# Antibody Fv designs against a metal-binding protein from Endozoicomonas montiporae

Target sequence: MQDSIHGHNVLNLIREHNQPVNIDELLTAISQHFGTESRFHTCSAEGLSADQLVELFLAKGKLVLENEQIHFVGCRCKH

Starting Fv, with heavy (HC) and light (LC) chains each numbered sequentially: VH: EVKLLESGPGLVAPSESLSITCTISGFSLTENAVSWIRQPPGKGLEWLGVIYKTGLLEFNSLFKSRLSITRDNSKSQVFLEMDSLQTDDTAMYYCAKSQPNGPEEYWGQGTSVTVSS VL: EIVMTQSPKFMSTSIGDRVNITCKATQNVGIGLTWYQQKPGQSPQALIFLASKRFTGVPARFTGSGSGTDFTLTINNVKSEDLADYFCLQVYHTPETFGSGTKLEIK

Modelled complex:
């Protein structure tokens, strides 16, 4: 049984970065930190790859893509 | 030029299934998400679901048990299937393109679906 | 589901005026707020995303502001072609939910 990683852990990883990164650099950093086989979930989605998680965060406005660089905006997943 | 065109059956009998095809041009399904939205007569817009560029799906939970969204990237088509239609499923149905970092940007003209005996 | 309430439902204005349309969410939606314009007989046209960013080709007289639960679309120097329905959409929470709409008419 493989535990799923909550997406806020990825947002925390991004927040700790001093510089914005492009999508490929971000995906590489996620893979290096959590492992290439890791699966992710959010409040609204489960079973996500890192690529799918990033797409979801961009679509929902939790990450902003500007000049090919990712900026953290924040996630407030209240229960 | 970005275009989306919905093609559906027009009239569906109660309890039957709906199939709508969204044919797109001017963009790639492997680089953009496509959403489905409907508007019942005299009511507001209702978001049904989305297929992301990665193939990830999200559905409105109110419809999830009877919705299917699929695509054929080589034909530039996205498909909406809805089961067990009732008269309150009568609506204008739209598909819409989202940019990678954005919401629904370009909308089709819509296709009208009436559920009636 | 997040309910999006727009104000006003109907507004009559004059060319050259400044117009404000508000959208209020029942829960925090961050900056995941979009504005649309729909002219009679046309498909919706996207104006603003991420609460304040204009889509390519949208005139600078359209501006968006706000975050969290309270959002405003401002149309500066209203023109005759701005006759339309305007509505917001929140994308921050699934399902995405639309505002009730505002009809703008020119006197």
């Amino acid at each position: 049984m493989q535990d799923s990683i909550h997406g806020h852990n990825v947002l925390n990883l991004i927040r700790e970065h001093n510089q914005p990164v492009n999508i490929d650099e971000l995906l590489t950093a996620i893979s290096q930190h959590f492992g290439t086989e890791s699966r992710f979930h959010t409040c609204s989605a489960e079973g996500l790859s890192a690529d799918q998680l990033v797409e979801l965060f961009l679509a929902k406005g939790k990450l902003v893509l500007e000049n090919e660089q990712i900026h953290f905006v924040g996630c407030r997943c209240k229960h | 030029e970005v275009k989306l065109l919905e093609s559906g059956p027009g009239l569906v009998a109660p309890s039957e299934s709906l199939s709508i095809t969204c044919t797109i041009s001017g963009f790639s399904l492997t680089e953009n998400a496509v959403s489905w939205i409907r508007q019942p007569p005299g009511k507001g817009l209702e978001w049904l679901g989305v297929i992301y560029k990665t193939g990830l799906l999200e559905f409105n939970s109110l419809f999830k048990s009877r919705l299917s969204i699929t695509r054929d990237n080589s034909k530039s088509q996205v498909f909406l299937e809805m089961d067990s239609l009732q008269t309150d499923d009568t609506a204008m149905y739209y598909c819409a393109k989202s940019q990678p970092n954005g919401p629904e940007e370009y909308w089709g003209q819509g296709t009208s679906v009436t559920v009636s005996s | 589901e997040i309910v999006m309430t727009q104000s006003p439902k109907f507004m009559s204005t004059s060319i050259g005026d400044r117009v404000n349309i508000t959208c209020k969410a029942t829960q925090n939606v961050g900056i995941g707020l979009t504005w649309y314009q729909q002219k009679p007989g046309q498909s919706p046209q996207a104006l603003i995303f991420l609460a304040s960013k204009r889509f390519t080709g949208v005139p600078a007289r359209f501006t968006g502001s706000g975050s969290g639960t309270d959002f405003t679309l401002t149309i500066n120097n209203v023109k005759s072609e701005d006759l339309a329905d305007y509505f917001c959409l929140q994308v921050y929470h699934t399902p995405e939910t639309f505002g009730s709409g505002t009809k703008l008419e020119i006197k």

All structures and binding effects described here come from computational prediction, not from laboratory experiments.

## CDR-H2 and the light-chain loops

Design 1 carries HC Y52T, HC E58R and LC I31Q, and is classified as strongly affinity-reducing in the prediction. The starting design remains the current lead. In it, HC Y52 rests against target E55 and A59, LC I31 touches target V73, and HC E58 hydrogen-bonds to target S44 and forms a salt bridge with K60. The mutant has no reliable pose, though an arginine facing that lysine would plausibly be repelled.

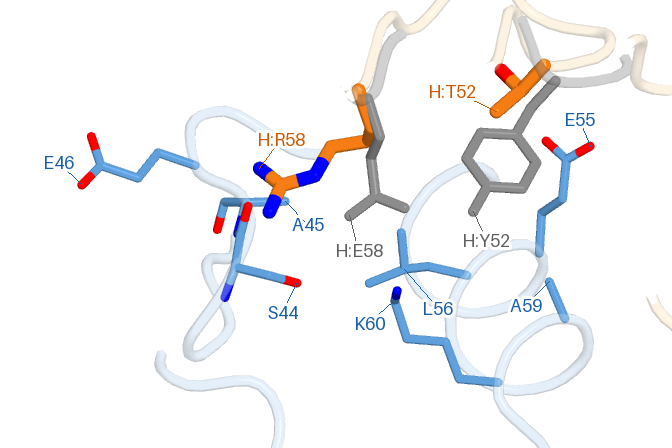
HC E58R and Y52T, overlaid on the earlier pose near target S44, E55, A59 and K60, with old side chains gray, new ones orange and target residues blue. Dashes in these pictures mark polar contacts in a single prediction; the text counts only contacts that most of the models share.

Design 2 combines HC P100V, LC Y92F and LC H93D, with no appreciable predicted effect on binding, so none is kept. HC V100 reaches target L65, whereas proline only grazed L58 and A59. LC F92 lies against target K62 as tyrosine did, suggesting the hydroxyl is dispensable. LC 93 stays marginal to target K60.

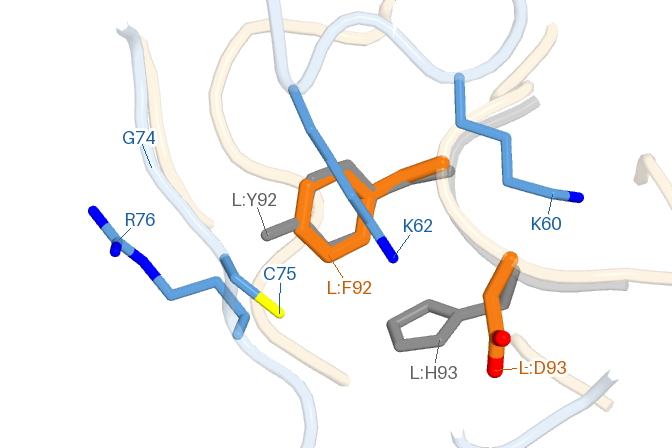
LC Y92F and H93D near target K60 and K62.

Design 3 introduces HC Y52I, HC T54L and LC H93D. Judged against the current lead, it confers greatly diminished predicted binding and is dropped. No pose is dependable. Leucine cannot reproduce the hydrogen bond from HC T54 to target E55, and isoleucine lacks the flat ring of HC Y52. Either loss seems a likelier cause than LC H93D, which was tolerated in design 2.

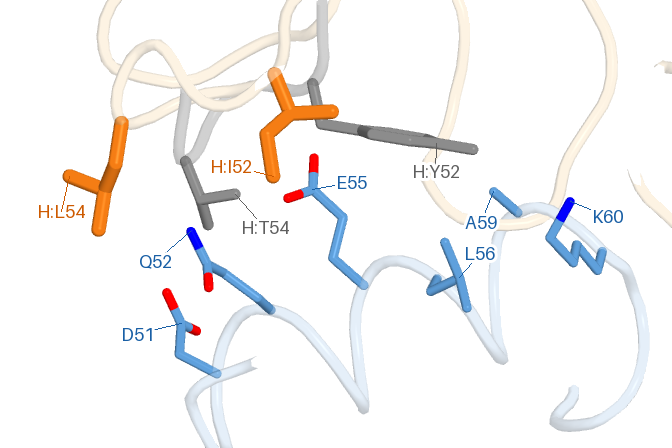
HC Y52I and T54L, overlaid on the earlier pose near target Q52, E55 and A59.

Design 4 carries HC Y52M, HC E58Y and LC V91Y, and its modelled complex appears far less stable than the current lead's. It is discarded, with no trustworthy placement to inspect. It gives up both the ring over target A59 and the charge paired with target K60, while LC Y91 may crowd that lysine where valine fitted.

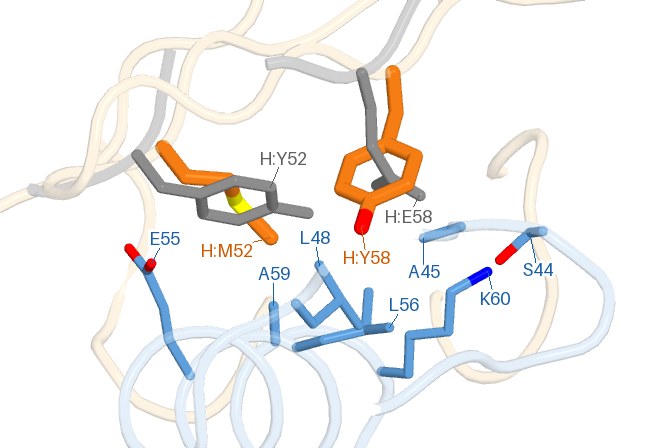
HC Y52M and E58Y near target E55, A59 and K60.

In design 5, HC E58G, LC G32Y, LC Y92N and LC T94D are predicted to make the binder stick much less tightly, and the lead stands. The model cannot place it confidently. HC E58 and LC T94 both made polar contacts with target K60, LC G32 skimmed it, and LC Y92 leaned on target K62. The surroundings of both lysines therefore change at once.

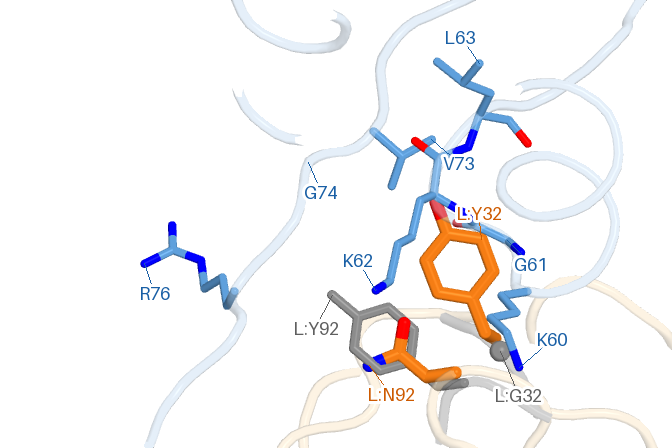
LC G32Y and Y92N, overlaid on the earlier pose near target K60, G61 and K62.

## CDR-H3 and the surface from target L58 to E66

Design 6, the single mutation HC N101H, is classified as affinity-neutral in the prediction and is not kept. Asparagine contacts target L65 and hydrogen-bonds to its backbone. Histidine lacks that bond here but lies against both target L58 and L65, perhaps an even trade.

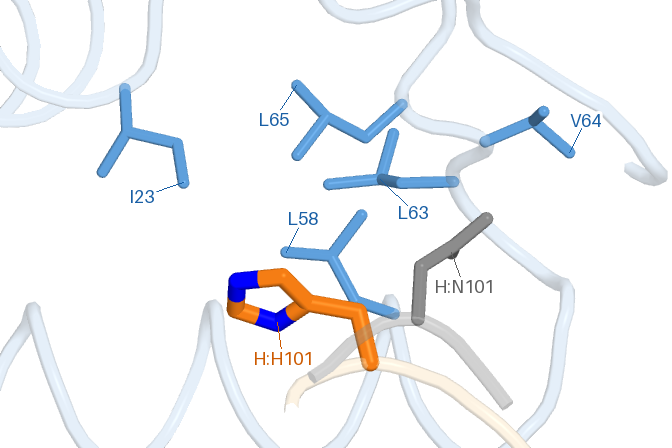
HC N101H near target L58 and L65.

Design 7 brings together HC Y52E, HC N101R, LC G32A and LC L50W, a set predicted to be highly unfavorable. It yields no credible pose and is rejected. HC E52 would put an acid beside target E55, HC R101 a charge beside hydrophobic target L65, and LC W50 a bulky ring where leucine meets target V64. Their effects cannot be separated.

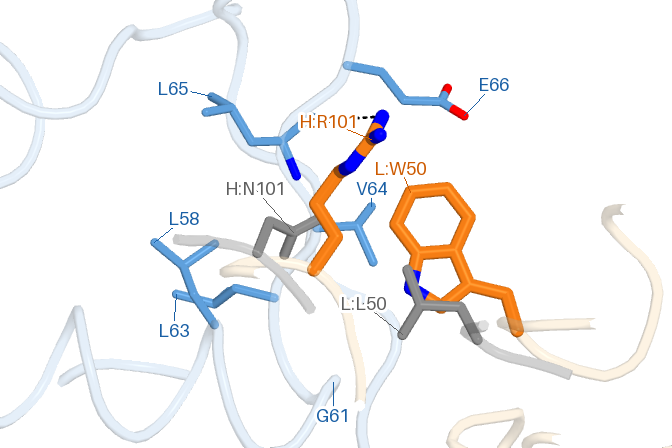
HC N101R and LC L50W near target L58, V64 and L65.

Design 8 contains HC L57K, HC S98T, LC S52N and LC V91I. Relative to the current lead, it confers essentially no change in predicted binding and is set aside. The first three positions have no consistent target contact before or after. LC I91 sits against target K60 just as valine does.

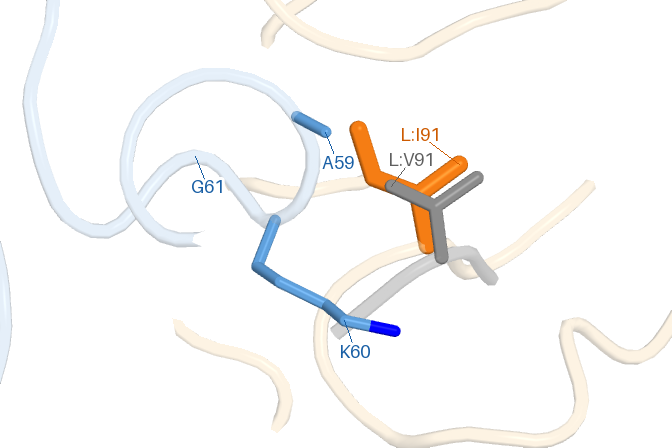
LC V91I near target A59, K60 and G61.

Design 9 carries LC G32A alone, and the modelled complex appears more stable, making it the current lead. Glycine brushes target K60, while alanine also brushes G61. The added methyl may fill a small gap or steady CDR-L1, since the light contacts alone explain little. Evidently this mutation was not enough to offset its companions in design 7.

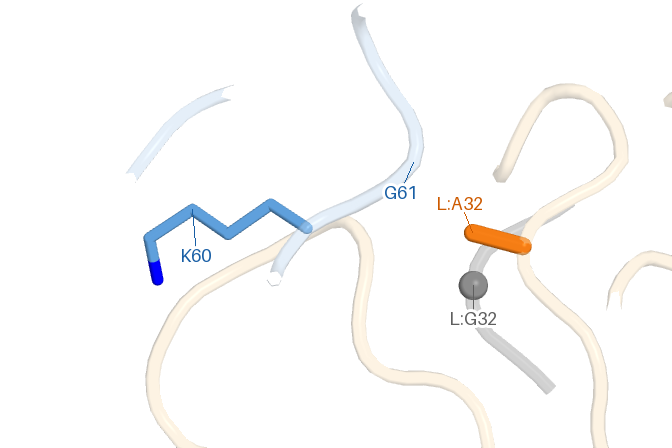
LC G32A near target K60 and G61.

In design 10, HC P100I, HC N101H and LC V91T are predicted to make the binder stick more tightly, and all three join LC A32 in the current lead. HC P100 had no consistent contact in design 9. Isoleucine meets target L58 and forms a backbone-to-backbone hydrogen bond with A59, aided perhaps by the amide hydrogen that proline lacks.

HC 101, which touched only target L58 in design 9, now also covers V64 and L65 and hydrogen-bonds to the L65 backbone. LC T91 touches target K60 more lightly than valine did. Because HC N101H was neutral in design 6, any benefit from it probably depends on the surrounding mutations.

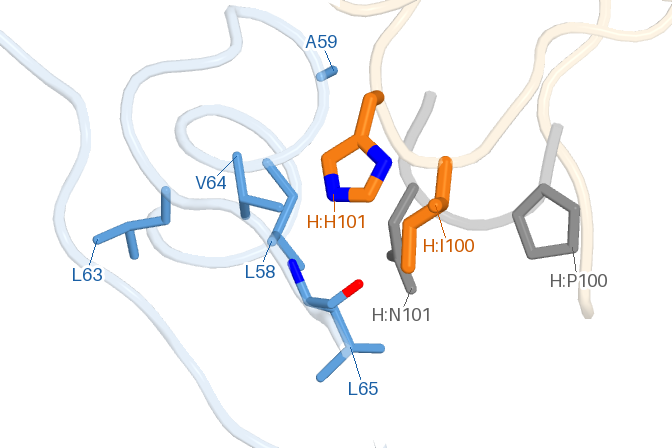
HC N101H and P100I near target L58, A59, V64 and L65, with the old binder overlaid on the new pose.

Design 11, with HC I100P, HC H101E, LC A32G and LC T91V, is classified as strongly affinity-reducing in the prediction and is not adopted. Three mutations restore starting residues. HC P100 loses the packing on target L58 and the bond to A59. HC E101 still touches target L58 and L65 but loses V64 and the backbone bond, which a carboxylate cannot donate. Firmer contact of LC V91 with target K60, and of LC T94 with target S44, does not compensate.

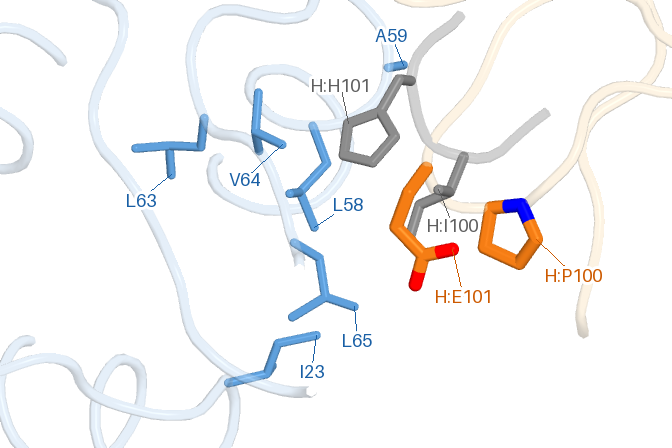
HC H101E and I100P near target L58, A59, V64 and L65.

## The target helix from D51 to K60 and its neighbors

Design 12 combines HC Y52F, L56V, E58S and G102D, and is predicted to be very unfavorable, leaving design 10 as the current lead. HC F52 retains the packing on target E55, L56 and A59, and HC V56 keeps target L48 while adding Q52. HC S58, however, loses the salt bridge to target K60 and the hydrogen bond to S44.

HC D102 no longer skims target L58 and A59 as glycine did, and nearby HC I100 loses its L58 contact and A59 backbone bond despite new packing on A59. These losses point toward HC 58 and 102, though neither is isolated.

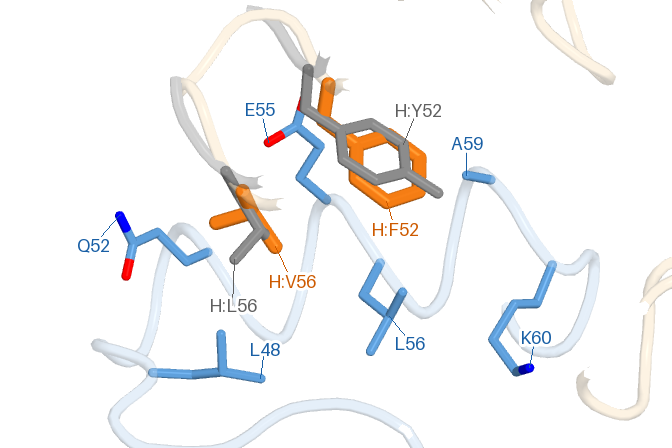
HC Y52F and L56V near target L48, Q52, E55, L56 and A59.

Design 13 introduces HC G102S, LC A32L and LC Y92T. Against the current lead, it confers diminished predicted binding and is dropped. LC L32 presses more firmly on target K60 and G61, but LC T92 loses the ring's contact with target K62, and LC I31 leaves target V73. HC S102 has no steady contact, and HC I100 again loses its bond to target A59. Glycine at HC 102 may therefore help shape the loop.

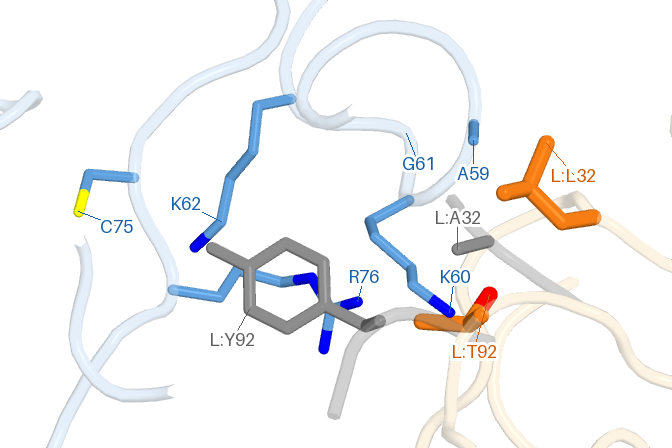
LC A32L and Y92T near target K60, G61 and K62.

Design 14 carries HC K53R, HC S98T, HC P103V and LC S52N. Its modelled complex appears more stable, and it becomes the current lead with all four retained. HC R53 keeps lysine's packing and backbone hydrogen bond with target E55 and adds salt bridges to D51 and E55. HC T54 also gains packing on target E55. Arginine's broad guanidinium suits neighboring acids and is the likeliest contributor, as the other mutated positions lack steady contacts, but it is not tested alone.

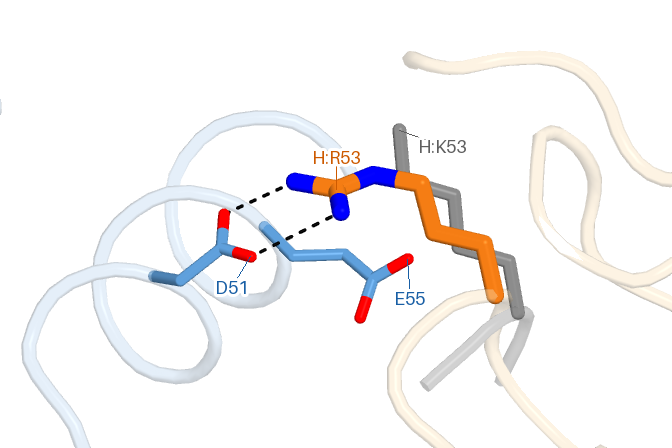
HC K53R near target D51 and E55.

In design 15, HC R53K, HC H101Q, LC T91I and LC T94N are predicted to make the binder stick far less tightly, so the lead is unchanged. HC K53 gives up the salt bridges, and LC N94 loses threonine's hydrogen bond to target K60. LC 91 remains a glancing contact. HC Q101 hydrogen-bonds to the backbone of target L58, L63 and L65 but loses histidine's packing on the leucines. Extra hydrogen bonds do not rescue this combination.

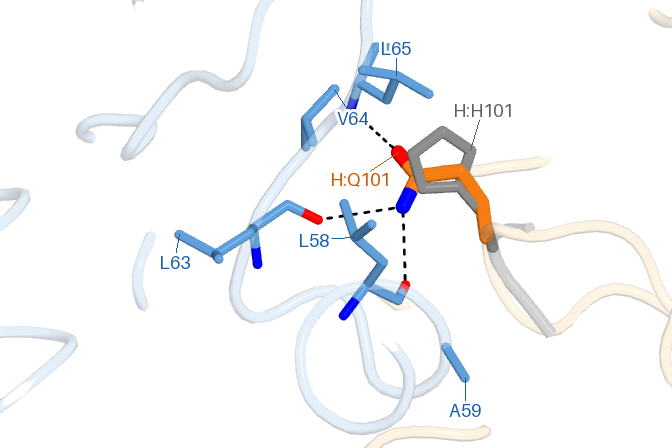
HC H101Q near target L58, L63, V64 and L65.

Design 16, with HC R53Y, HC L56V, HC H101Y and LC T91Q, is classified as strongly affinity-reducing in the prediction and is discarded. Its pose is unresolved. Tyrosine at HC 53 cannot form salt bridges with target D51 and E55, and at HC 101 it may be too long for histidine's place beside target L65. The effects of shortening HC L56, near target L48, and lengthening LC T91, near target K60, are unknown.

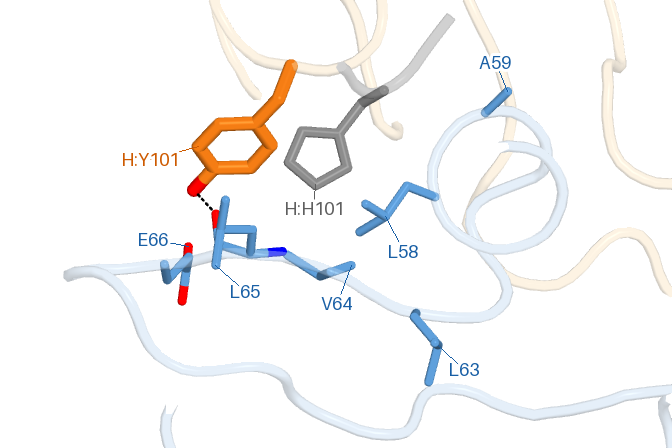
HC H101Y near target L58, V64 and L65.

## The whole interface

Design 14 is the best overall, with predicted binding far better than the start and a moderately confident interface. It carries HC K53R, S98T, P100I, N101H and P103V, plus LC G32A, S52N and V91T.

Final sequence: VH: EVKLLESGPGLVAPSESLSITCTISGFSLTENAVSWIRQPPGKGLEWLGVIYRTGLLEFNSLFKSRLSITRDNSKSQVFLEMDSLQTDDTAMYYCAKTQIHGVEEYWGQGTSVTVSS VL: EIVMTQSPKFMSTSIGDRVNITCKATQNVGIALTWYQQKPGQSPQALIFLANKRFTGVPARFTGSGSGTDFTLTINNVKSEDLADYFCLQTYHTPETFGSGTKLEIK

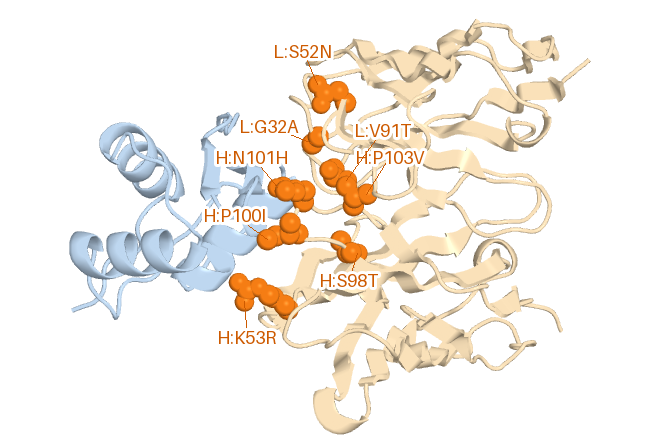
The final complex, with the target pale blue, the binder pale orange and side chains that differ from the start as orange spheres.

Along the target helix, the predictions favor complementary charges: arginine at HC 53 for target D51 and E55, and glutamate at HC 58 for target K60. Threonines at HC 54 and LC 94 supply hydrogen bonds to target E55 and K60, respectively. An aromatic ring at HC 52 covers target E55, L56 and A59, and HC L56 meets target L48 and Q52.

Against target L58, V64 and L65, the predictions favor isoleucine at HC 100 together with histidine at HC 101, combining packing with hydrogen bonds to the target backbone. The light chain contributes a small alanine at LC 32, a ring at LC 92 against target K62, aliphatic LC I31 and L50 against target V73 and V64, and LC K53 paired with target E66.

The predictions argue against replacing HC Y52, E58 or G102, placing a charge at HC 101, or putting bulky residues at LC 32 or 91. Each of these appears only alongside other mutations, so they are cautions rather than isolated effects.